# A helical minibinder against an Actinomadura ATP/GTP-binding protein

A tryptophan on one of the target's strands marked the site, among valines, alanines, methionines and a proline-bearing loop. The target was an ATP/GTP-binding protein from Actinomadura, possibly a single domain of it, and the binder was an 87-residue minibinder.

Target sequence: MVHTAPSGKTYVSVRTSFWVDGFKTVSTPPASVPGQSVTATASPAYVTWALGDPTNPQMTCQDGGSQSGDSCNYTYKKSSVGVPGGSYQVTATITWNIHWTCVGNDCDQAAGDLPAMTMASAPTPLVVGEIQAGSRQ

Starting binder sequence: NKKLKKKMKKFLKKYKKYYEEAQKEGIEIDEEGAEEMIEEMKEELGGEDEEEKEEIKIFIEQIKDFLKNYKNYFELYIYLQLLLKLV

Here is the predicted structure of the unmutated complex.
Amino acid sequence: MVHTAPSGKTYVSVRTSFWVDGFKTVSTPPASVPGQSVTATASPAYVTWALGDPTNPQMTCQDGGSQSGDSCNYTYKKSSVGVPGGSYQVTATITWNIHWTCVGNDCDQAAGDLPAMTMASAPTPLVVGEIQAGSRQ
Amino acid sequence: NKKLKKKMKKFLKKYKKYYEEAQKEGIEIDEEGAEEMIEEMKEELGGEDEEEKEEIKIFIEQIKDFLKNYKNYFELYIYLQLLLKLV
């Protein structure tokens, strides 16, 4: 699930925080056959944000972000007024690195990696307005 | 045992493909759909002697236990990849 602060609506030139649910380690229970047992751990690596802003359509944050926005924020440069429906559609895509270990006499290797995996969030609307207080942007 | 592993791999590839297509289409496969595939697997594997039947039972039960407890599709996909690696 995608979150922003301000929520639902922000403004050009306003620093907006971005964060996601689910930026956490995922582990499987053992998968076993006679002679070997394998477990895997998916470690979250980064989040790629589709921002909607044509000036900077995406950004990558090296963690899941937070409400404070210290590690994951963006300041929009273009309002969403011209977009059909009046809002950008924001998505977050988490990338995990997958590492497995094997125990047992029949293991060909003791450990290894699977290809990285991604999961994209559902689109979340964000209205980006303009501040009218005497500024031309 | 090699023969049994080959049958397990064939079924796991079918199951993995089924979940891959559902994910691509945005379709959720519910608990009932997963159980139908497990019942089909029981019929196809069968087992020829008591040792093979017991191995099949243990294999199927770990899959059933996982399917009851996984929290998201992501966990399921990784688990299926691990099973395929084993067989």
């Amino acid at each position: 699930m995608v979150h922003t602060a301000p929520s639902g609506k922000t403004y050009v030139s306003v620093r907006t925080s971005f964060w996601v649910d689910g930026f956490k380690t995922v582990s499987t229970p053992p998968a076993s056959v006679p002679g070997q047992s394998v477990t895997a751990t998916a470690s979250p690596a980064y989040v790629t944000w589709a921002l909607g802003d044509p000036t900077n359509p995406q950004m990558t944050c090296q963690d899941g972000g937070s409400q404070s926005g210290d590690s994951c924020n963006y300041t929009y440069k273009k309002s969403s007024v011209g977009v059909p429906g009046g809002s950008y559609q924001v998505t977050a895509t988490i990338t995990w690195n997958i590492h497995w270990t094997c125990v047992g006499n029949d293991c060909d290797q003791a450990a290894g990696d699977l290809p990285a995996m991604t999961m994209a969030s559902a689109p979340t609307p964000l209205v980006v307005g303009e501040i009218q207080a005497g500024s031309r942007q | 045992n090699k023969k049994l592993k080959k049958k397990m791999k064939k079924f796991l590839k079918k199951y993995k493909k089924y979940y891959e297509e559902a994910q691509k289409e945005g379709i959720e496969i519910d608990e009932e759909g997963a159980e139908e595939m497990i019942e089909e697997m029981k019929e196809e594997l069968g087992g020829e002697d008591e040792e093979e039947k017991e191995e099949i039972k243990i294999f199927i039960e770990q899959i059933k236990d996982f399917l009851k407890n996984y929290k998201n599709y992501f966990e399921l996909y990784i688990y299926l990849q691990l099973l395929l690696k084993l067989v």

In the starting complex, binder helix 4 lay across the target from Trp96 and Met119 to Val33 and Trp100, while helix 3 met the stretch from Pro29 to Pro34. All structures and reported effects came from computational prediction, with nothing measured. Each design was made from the best one so far, the incumbent, and compared with it.

## Helix 4 and the target's strands

The first design carried Ala22→Lys + Glu75→Leu + Leu76→Ile + Gln81→Ser. Glu75 had rested on the target's Val26 and Gln81 had grazed its Leu114, while the other two made no steady contact. The calculation favored this design, and it became the incumbent. Leu75 and Ser81 kept the same partners. Binder Tyr70 now reached the target's Pro29, Tyr79 hydrogen-bonded to the backbone of its Pro30, and Phe74 left its Val26. Leucine plausibly suited a valine neighbor better than a charged glutamate did, though no change was isolated.

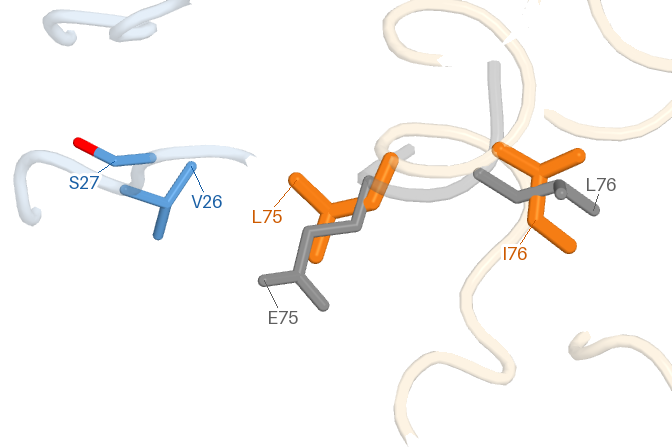
Glu75→Leu + Leu76→Ile near the target's Val26 and Ser27, with old side chains in gray, new ones in orange and target residues in blue. Dashes in these pictures mark polar contacts in a single prediction; the description keeps to bonds found in a majority of the models.

Phe74→His + Ile78→Gln replaced a ring that lay on the target's Ala42, Trp96, Met117 and Met119, and an isoleucine that met its Thr28 and Ile98. By the model, the design was far less likely to bind. No reliable placement was found, perhaps because polar groups faced a greasy surface with few hydrogen-bond partners.

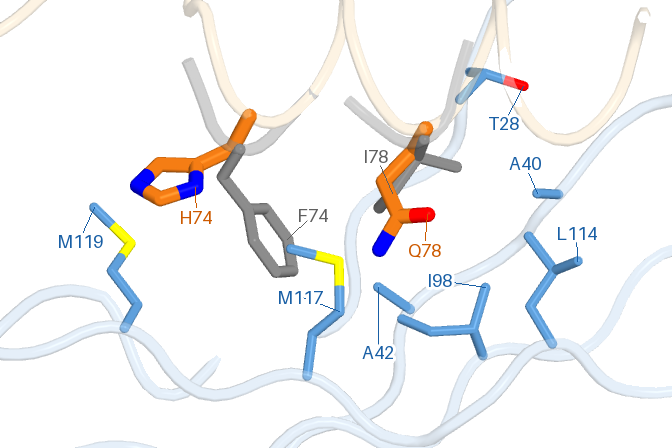
Phe74→His + Ile78→Gln laid onto the incumbent's pose, near the target's Thr28, Ala42, Ile98, Met117 and Met119.

Phe74→Gln + Leu83→Ala changed the same ring and a leucine that touched the target's Ala31. The calculation strongly disfavored the pair and could not dock it with confidence. Both changes removed nonpolar surface, which may have loosened helix 4 toward each end.

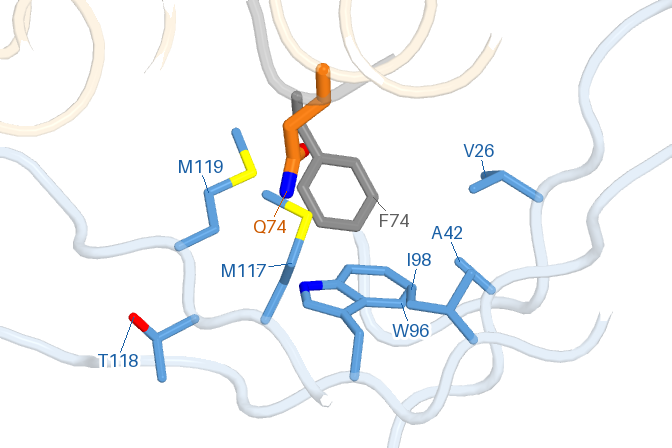
Phe74→Gln laid onto the incumbent's pose, near the target's Ala42, Trp96, Met117 and Met119.

Next came Tyr79→Leu + Leu82→Trp. Tyr79 had covered the target's Pro29 and Ala31 and bonded to its Pro30 backbone, and Leu82 had nestled among its Thr28, Ala31, Val38, Thr39, Ala40 and Trp100. This design was much less likely to bind, by the model, and its position was uncertain. Leucine could not supply tyrosine's hydrogen bond, and tryptophan was possibly too bulky for so enclosed a spot.

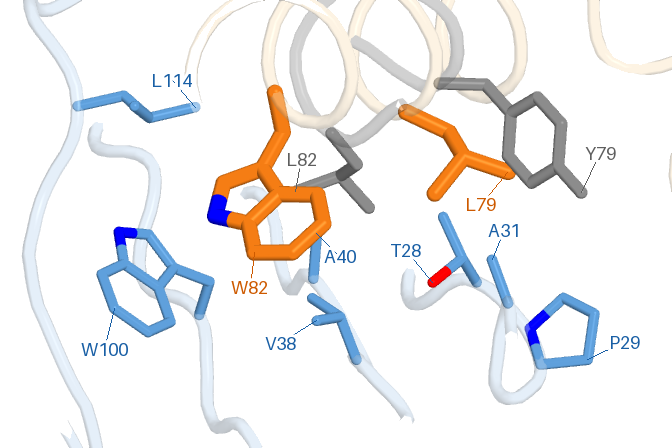
Tyr79→Leu + Leu82→Trp beside the target's Thr28, Pro29, Ala31, Val38, Ala40 and Trp100.

In Ile78→Lys + Leu86→Val, the isoleucine had touched the target's Thr28 and Ile98, and the leucine its Ala31, Ser32, Val33, Gln36 and Val38. The design was heavily disfavored by the calculation. No dependable complex emerged. Burying a lysine charge was probably costly, and the shorter valine may have fallen short of leucine's partners.

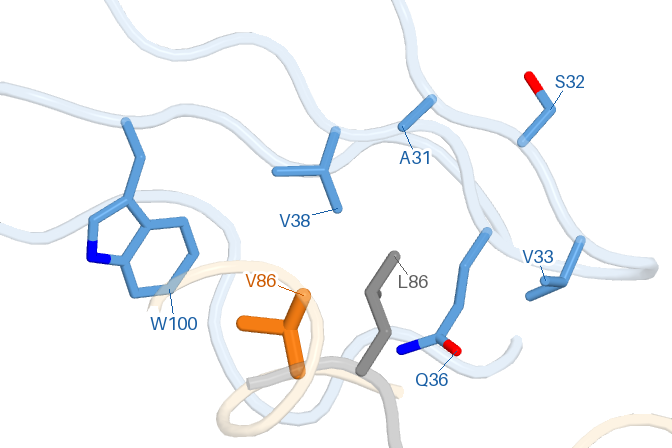
Leu86→Val near the target's Ala31, Ser32, Val33, Gln36 and Val38.

## The methionine patch and the proline loop

Asp65→Asn + Phe74→Leu paired a position with no steady target contact with the ring on the target's Ala42, Trp96, Met117 and Met119. The model rated it far more likely to bind, and it became the incumbent. Leu74 kept those partners except Ala42, and binder Gln23 gained the target's Met119. A smaller, flexible hydrophobe may have seated better against the methionines, although Asn65 could also have contributed.

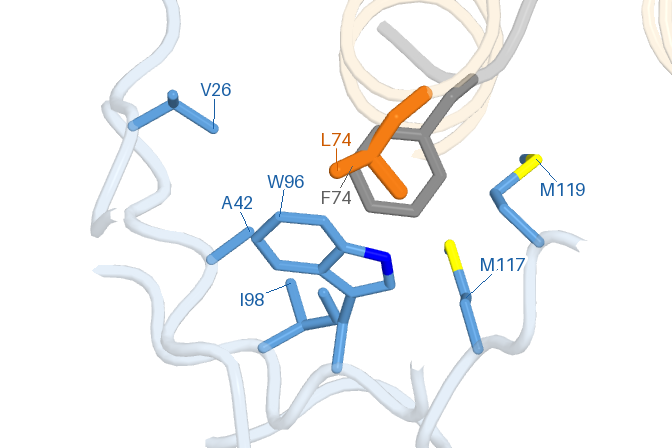
Phe74→Leu near the target's Ala42, Trp96, Met117 and Met119.

Tyr70→Asn + Leu74→Phe altered the binder's loop tyrosine, which lay on the target's Pro29, and the leucine on its Trp96, Met117 and Met119. The calculation disfavored this by a wide margin. Phe74 regained the target's Ala42, but Asn70 made no steady contact and binder Gln23 left the target's Met119. The result was consistent with a preference for leucine at 74, though losing the ring against proline could also have explained it.

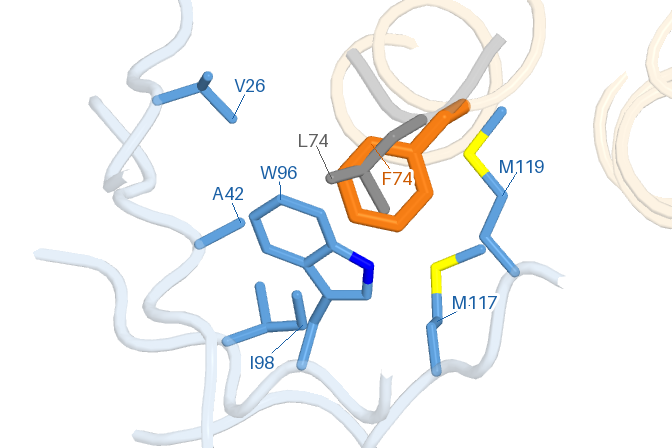
Leu74→Phe near the target's Ala42, Trp96, Met117 and Met119.

Before Gln62→Glu + Tyr70→Asp, the glutamine had touched the target's Ala31 and hydrogen-bonded to its Ser32 backbone, and the tyrosine had met its Pro29. By the model, binding became far less likely. Neither acid held a steady contact, and binder Tyr79 lost its bond to the target's Pro30. Glutamate lacks glutamine's side-chain hydrogen-bond donor and aspartate offers proline little nonpolar surface, so both may have cost something.

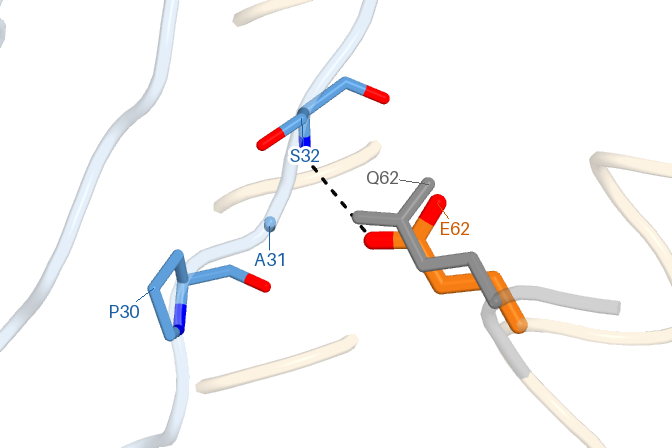
Gln62→Glu beside the target's Pro30, Ala31 and Ser32.

Phe66→Lys + Leu82→Phe changed another ring on the target's Pro29 and the leucine enclosed by its Thr28, Val38, Ala40, Trp100 and their neighbors. The pair was sharply disfavored by the calculation, with no trustworthy placement. Lysine probably covered proline poorly, and phenylalanine may have fitted badly in leucine's space.

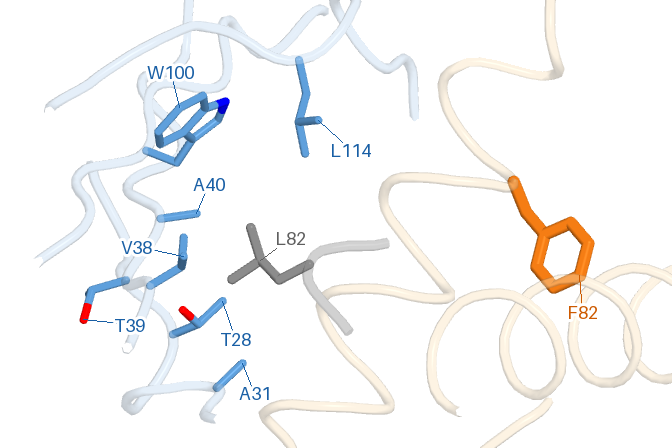
Leu82→Phe laid onto the incumbent's pose, among the target's Thr28, Val38, Ala40 and Trp100.

## The end of helix 4 and the supporting helices

Tyr79→Asn + Leu82→Ser + Leu83→Val + Leu86→Met rewrote the face that had covered the target from Thr28 to Val33, along with its Gln36, Val38 to Ala40 and Trp100. The model found the design much less likely to bind and gave it no settled position. Small polar residues at 79 and 82 presumably stripped away hydrophobic packing, but the four effects could not be separated.

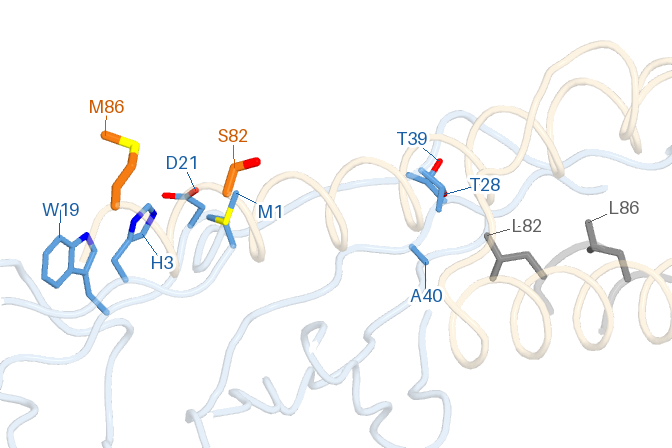
Leu82→Ser + Leu86→Met laid onto the incumbent's pose, with the target's Trp19, Asp21, Thr28, Thr39 and Ala40 among the residues drawn.

Tyr19→Phe + Ile56→Val changed positions in helices 1 and 3, neither in steady contact with the target. The calculation favored the design, which took over as the incumbent. The new residues also stayed off the target, while binder Tyr77 picked up the target's Met119 and Gln23 let it go. The contacts offered no clear explanation, though a shift in the binder's own packing was possible.

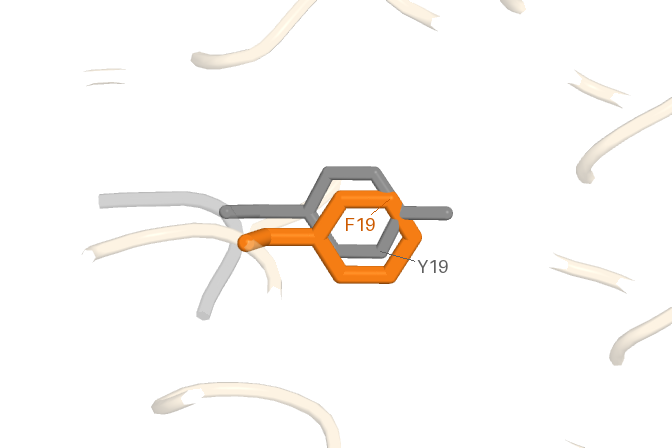
Tyr19→Phe, with no target residue close enough to be drawn.

Tyr77→Thr + Leu86→Tyr replaced the ring on the target's Met117 and Met119 and the leucine on its Ala31 to Val33, Gln36 and Val38. Binding was far less likely, by the model, and the docking was unreliable. Threonine may have been too short to reach the methionines, and tyrosine too large at 86.

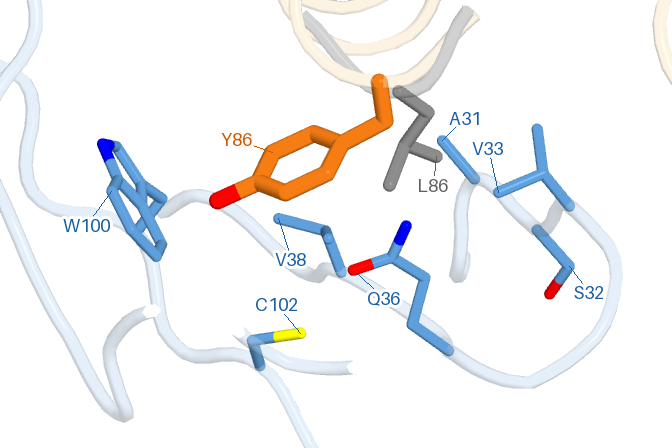
Leu86→Tyr near the target's Ala31, Val33, Gln36, Val38 and Trp100.

Phe66→Tyr + Tyr70→Trp changed both of these rings lying against the target's Pro29. The calculation strongly disfavored the design and produced no convincing complex. Both residues remained aromatic, so an added hydroxyl or a larger ring may have been more than the space allowed.

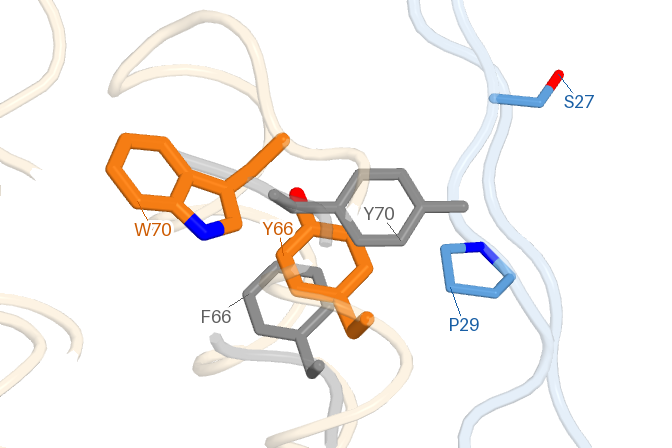
Phe66→Tyr + Tyr70→Trp beside the target's Ser27 and Pro29.

## Around Leu114, Met117 and Met119 of the target

In Leu12→Ser + Glu20→Lys + Tyr77→Phe + Ser81→Gln, the first two positions had no steady target contact. Tyr77 had lain on the target's Met117 and Met119, and Ser81 had brushed its Leu114 and Met117. By the model, this design was far less likely to bind. Phe77 kept only Met117 and Gln81 pressed on Leu114. Binder Gln23, Phe59 and Gln62 gained packing on the target's Met119, Val33 and Ser32, respectively, but Leu82 lost the target's Ala31 and Trp100, and Leu83 lost its Ala31. The longer glutamine may have displaced helix 4, or Ser12 may have weakened the binder's fold.

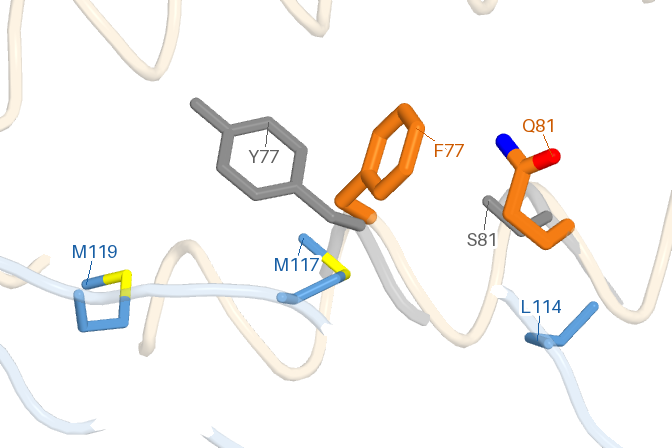
Tyr77→Phe + Ser81→Gln near the target's Leu114, Met117 and Met119.

Met8→Tyr + Leu74→Phe + Leu75→Glu + Tyr79→Phe followed. Met8 had no steady partner, Leu74 met the target's Trp96 and methionines, Leu75 its Val26, and Tyr79 its Pro29 to Ala31. The design was heavily disfavored by the calculation and could not be placed reliably. It undid two earlier changes and removed the hydroxyl available to the target's Pro30 backbone, any of which could have mattered.

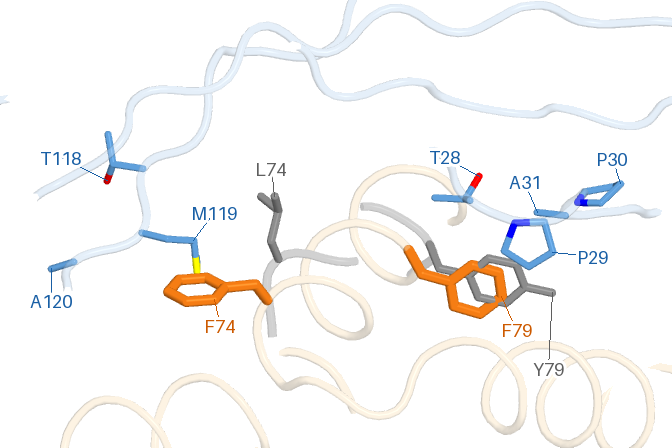
Leu74→Phe + Tyr79→Phe laid onto the incumbent's pose, near the target's Pro29, Pro30, Ala31 and Met119.

Of the positions in Phe19→Tyr + Glu21→Lys + Lys57→Glu + Tyr77→Met, only Tyr77 had steadily touched the target, at Met117 and Met119. The model found the design about equally likely to bind, and the incumbent stayed. Met77 held the target's Met117 while binder Tyr73 took up its Met119, perhaps compensating. The return of Tyr19 also cautioned against crediting Phe19 alone for the earlier gain.

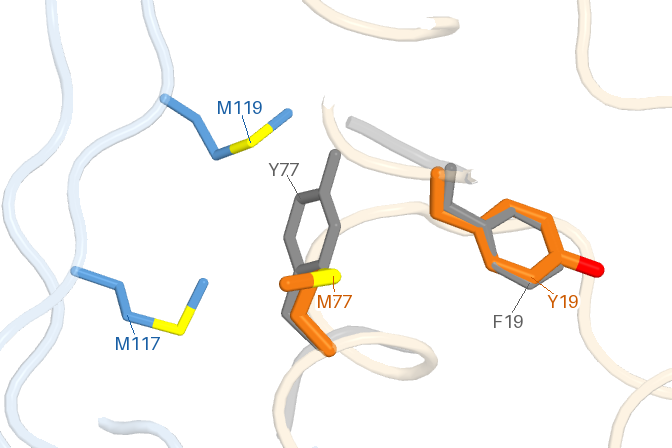
Tyr77→Met + Phe19→Tyr, with the target's Met117 and Met119.

Ser81→Ala + Leu86→Ile changed the serine skimming the target's Leu114 and Met117 and the leucine on its Ala31 to Val33, Gln36 and Val38. The calculation was essentially indifferent, so neither change was kept. Ile86 retained all of leucine's partners, Ala81 grazed the target's Leu114, and binder Glu55 met its Pro34. Keeping similar sizes apparently preserved the fit.

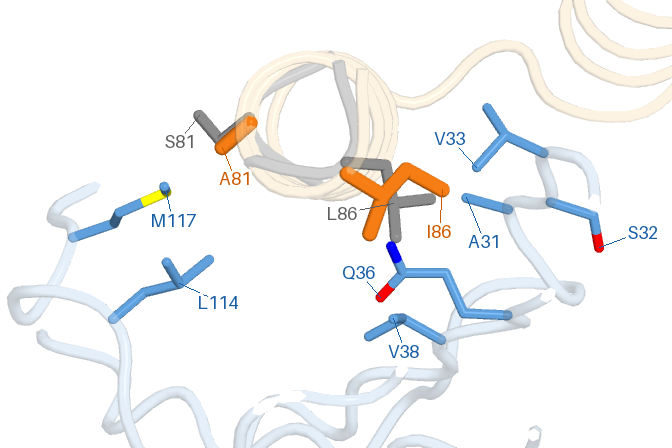
Ser81→Ala + Leu86→Ile near the target's Ala31, Val33, Val38, Leu114 and Met117.

Leu74→Ile + Leu75→Glu + Tyr77→Phe + Tyr79→Phe altered residues that had touched the target's Trp96, Met117, Met119, Val26 and Pro29 to Ala31. The design was less likely to bind, by the model. Ile74 added the target's Val26, which Glu75 also touched, and binder Gln23 regained its Met119. However, Phe77 lost the target's Met117, Phe79 made no bond to its Pro30, and Leu82 slipped off its Thr28 and Trp100. Those losses probably outweighed the gains.

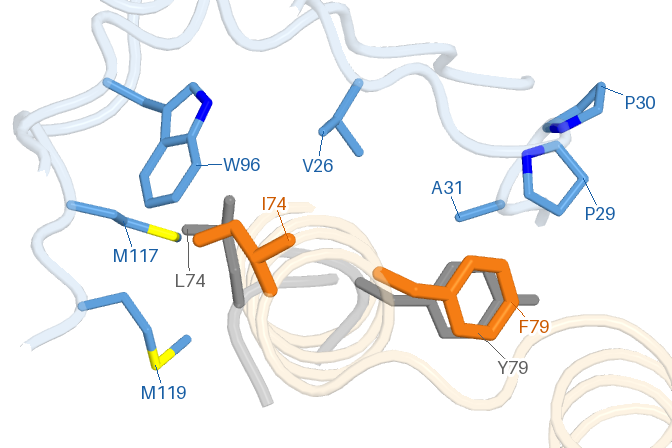
Leu74→Ile + Tyr79→Phe near the target's Val26, Pro29, Pro30, Trp96, Met117 and Met119.

## The whole interface

The best design carried Tyr19→Phe + Ala22→Lys + Ile56→Val + Asp65→Asn + Phe74→Leu + Glu75→Leu + Leu76→Ile + Gln81→Ser. By the model, it was far more likely to bind than the start, and its interface was predicted with confidence.

Final binder sequence: NKKLKKKMKKFLKKYKKYFEEKQKEGIEIDEEGAEEMIEEMKEELGGEDEEEKEEVKIFIEQIKNFLKNYKNYLLIYIYLSLLLKLV

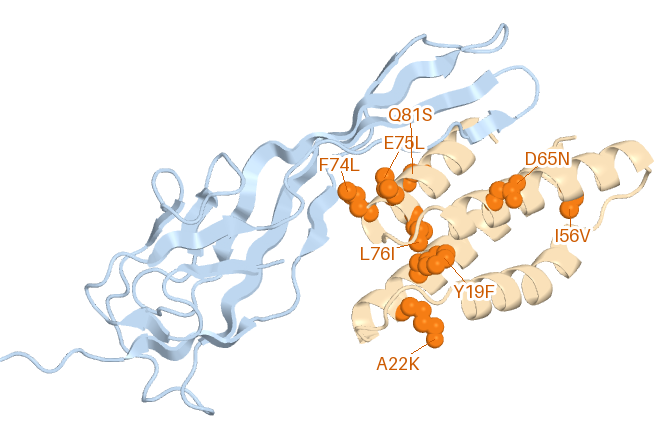
The final complex, with the target in pale blue, the binder in pale orange and side chains that differ from the start as orange spheres.

The predictions favored a hydrophobic helix face with closely matched side-chain sizes, although changes always came in groups and individual preferences remained inferences. On the binder, that meant leucine at 74 against the target's Trp96 and methionines, leucine at 75 on its Val26, isoleucine at 78 by its Thr28 and Ile98, and leucines at 82 and 83 around its Ala31. Position 86 took leucine or isoleucine, 77 took tyrosine or methionine, and 81 suited a small residue.

Along the target's proline loop, the predictions favored binder Phe66 and Tyr70 against Pro29, with Tyr79 and Gln62 hydrogen-bonding to the target's backbone at Pro30 and Ser32. They pointed away from polar or charged replacements on the hydrophobic face, aromatic rings at 82 or 86, enlarging the rings at 66 and 70 together, and giving up either backbone hydrogen bond.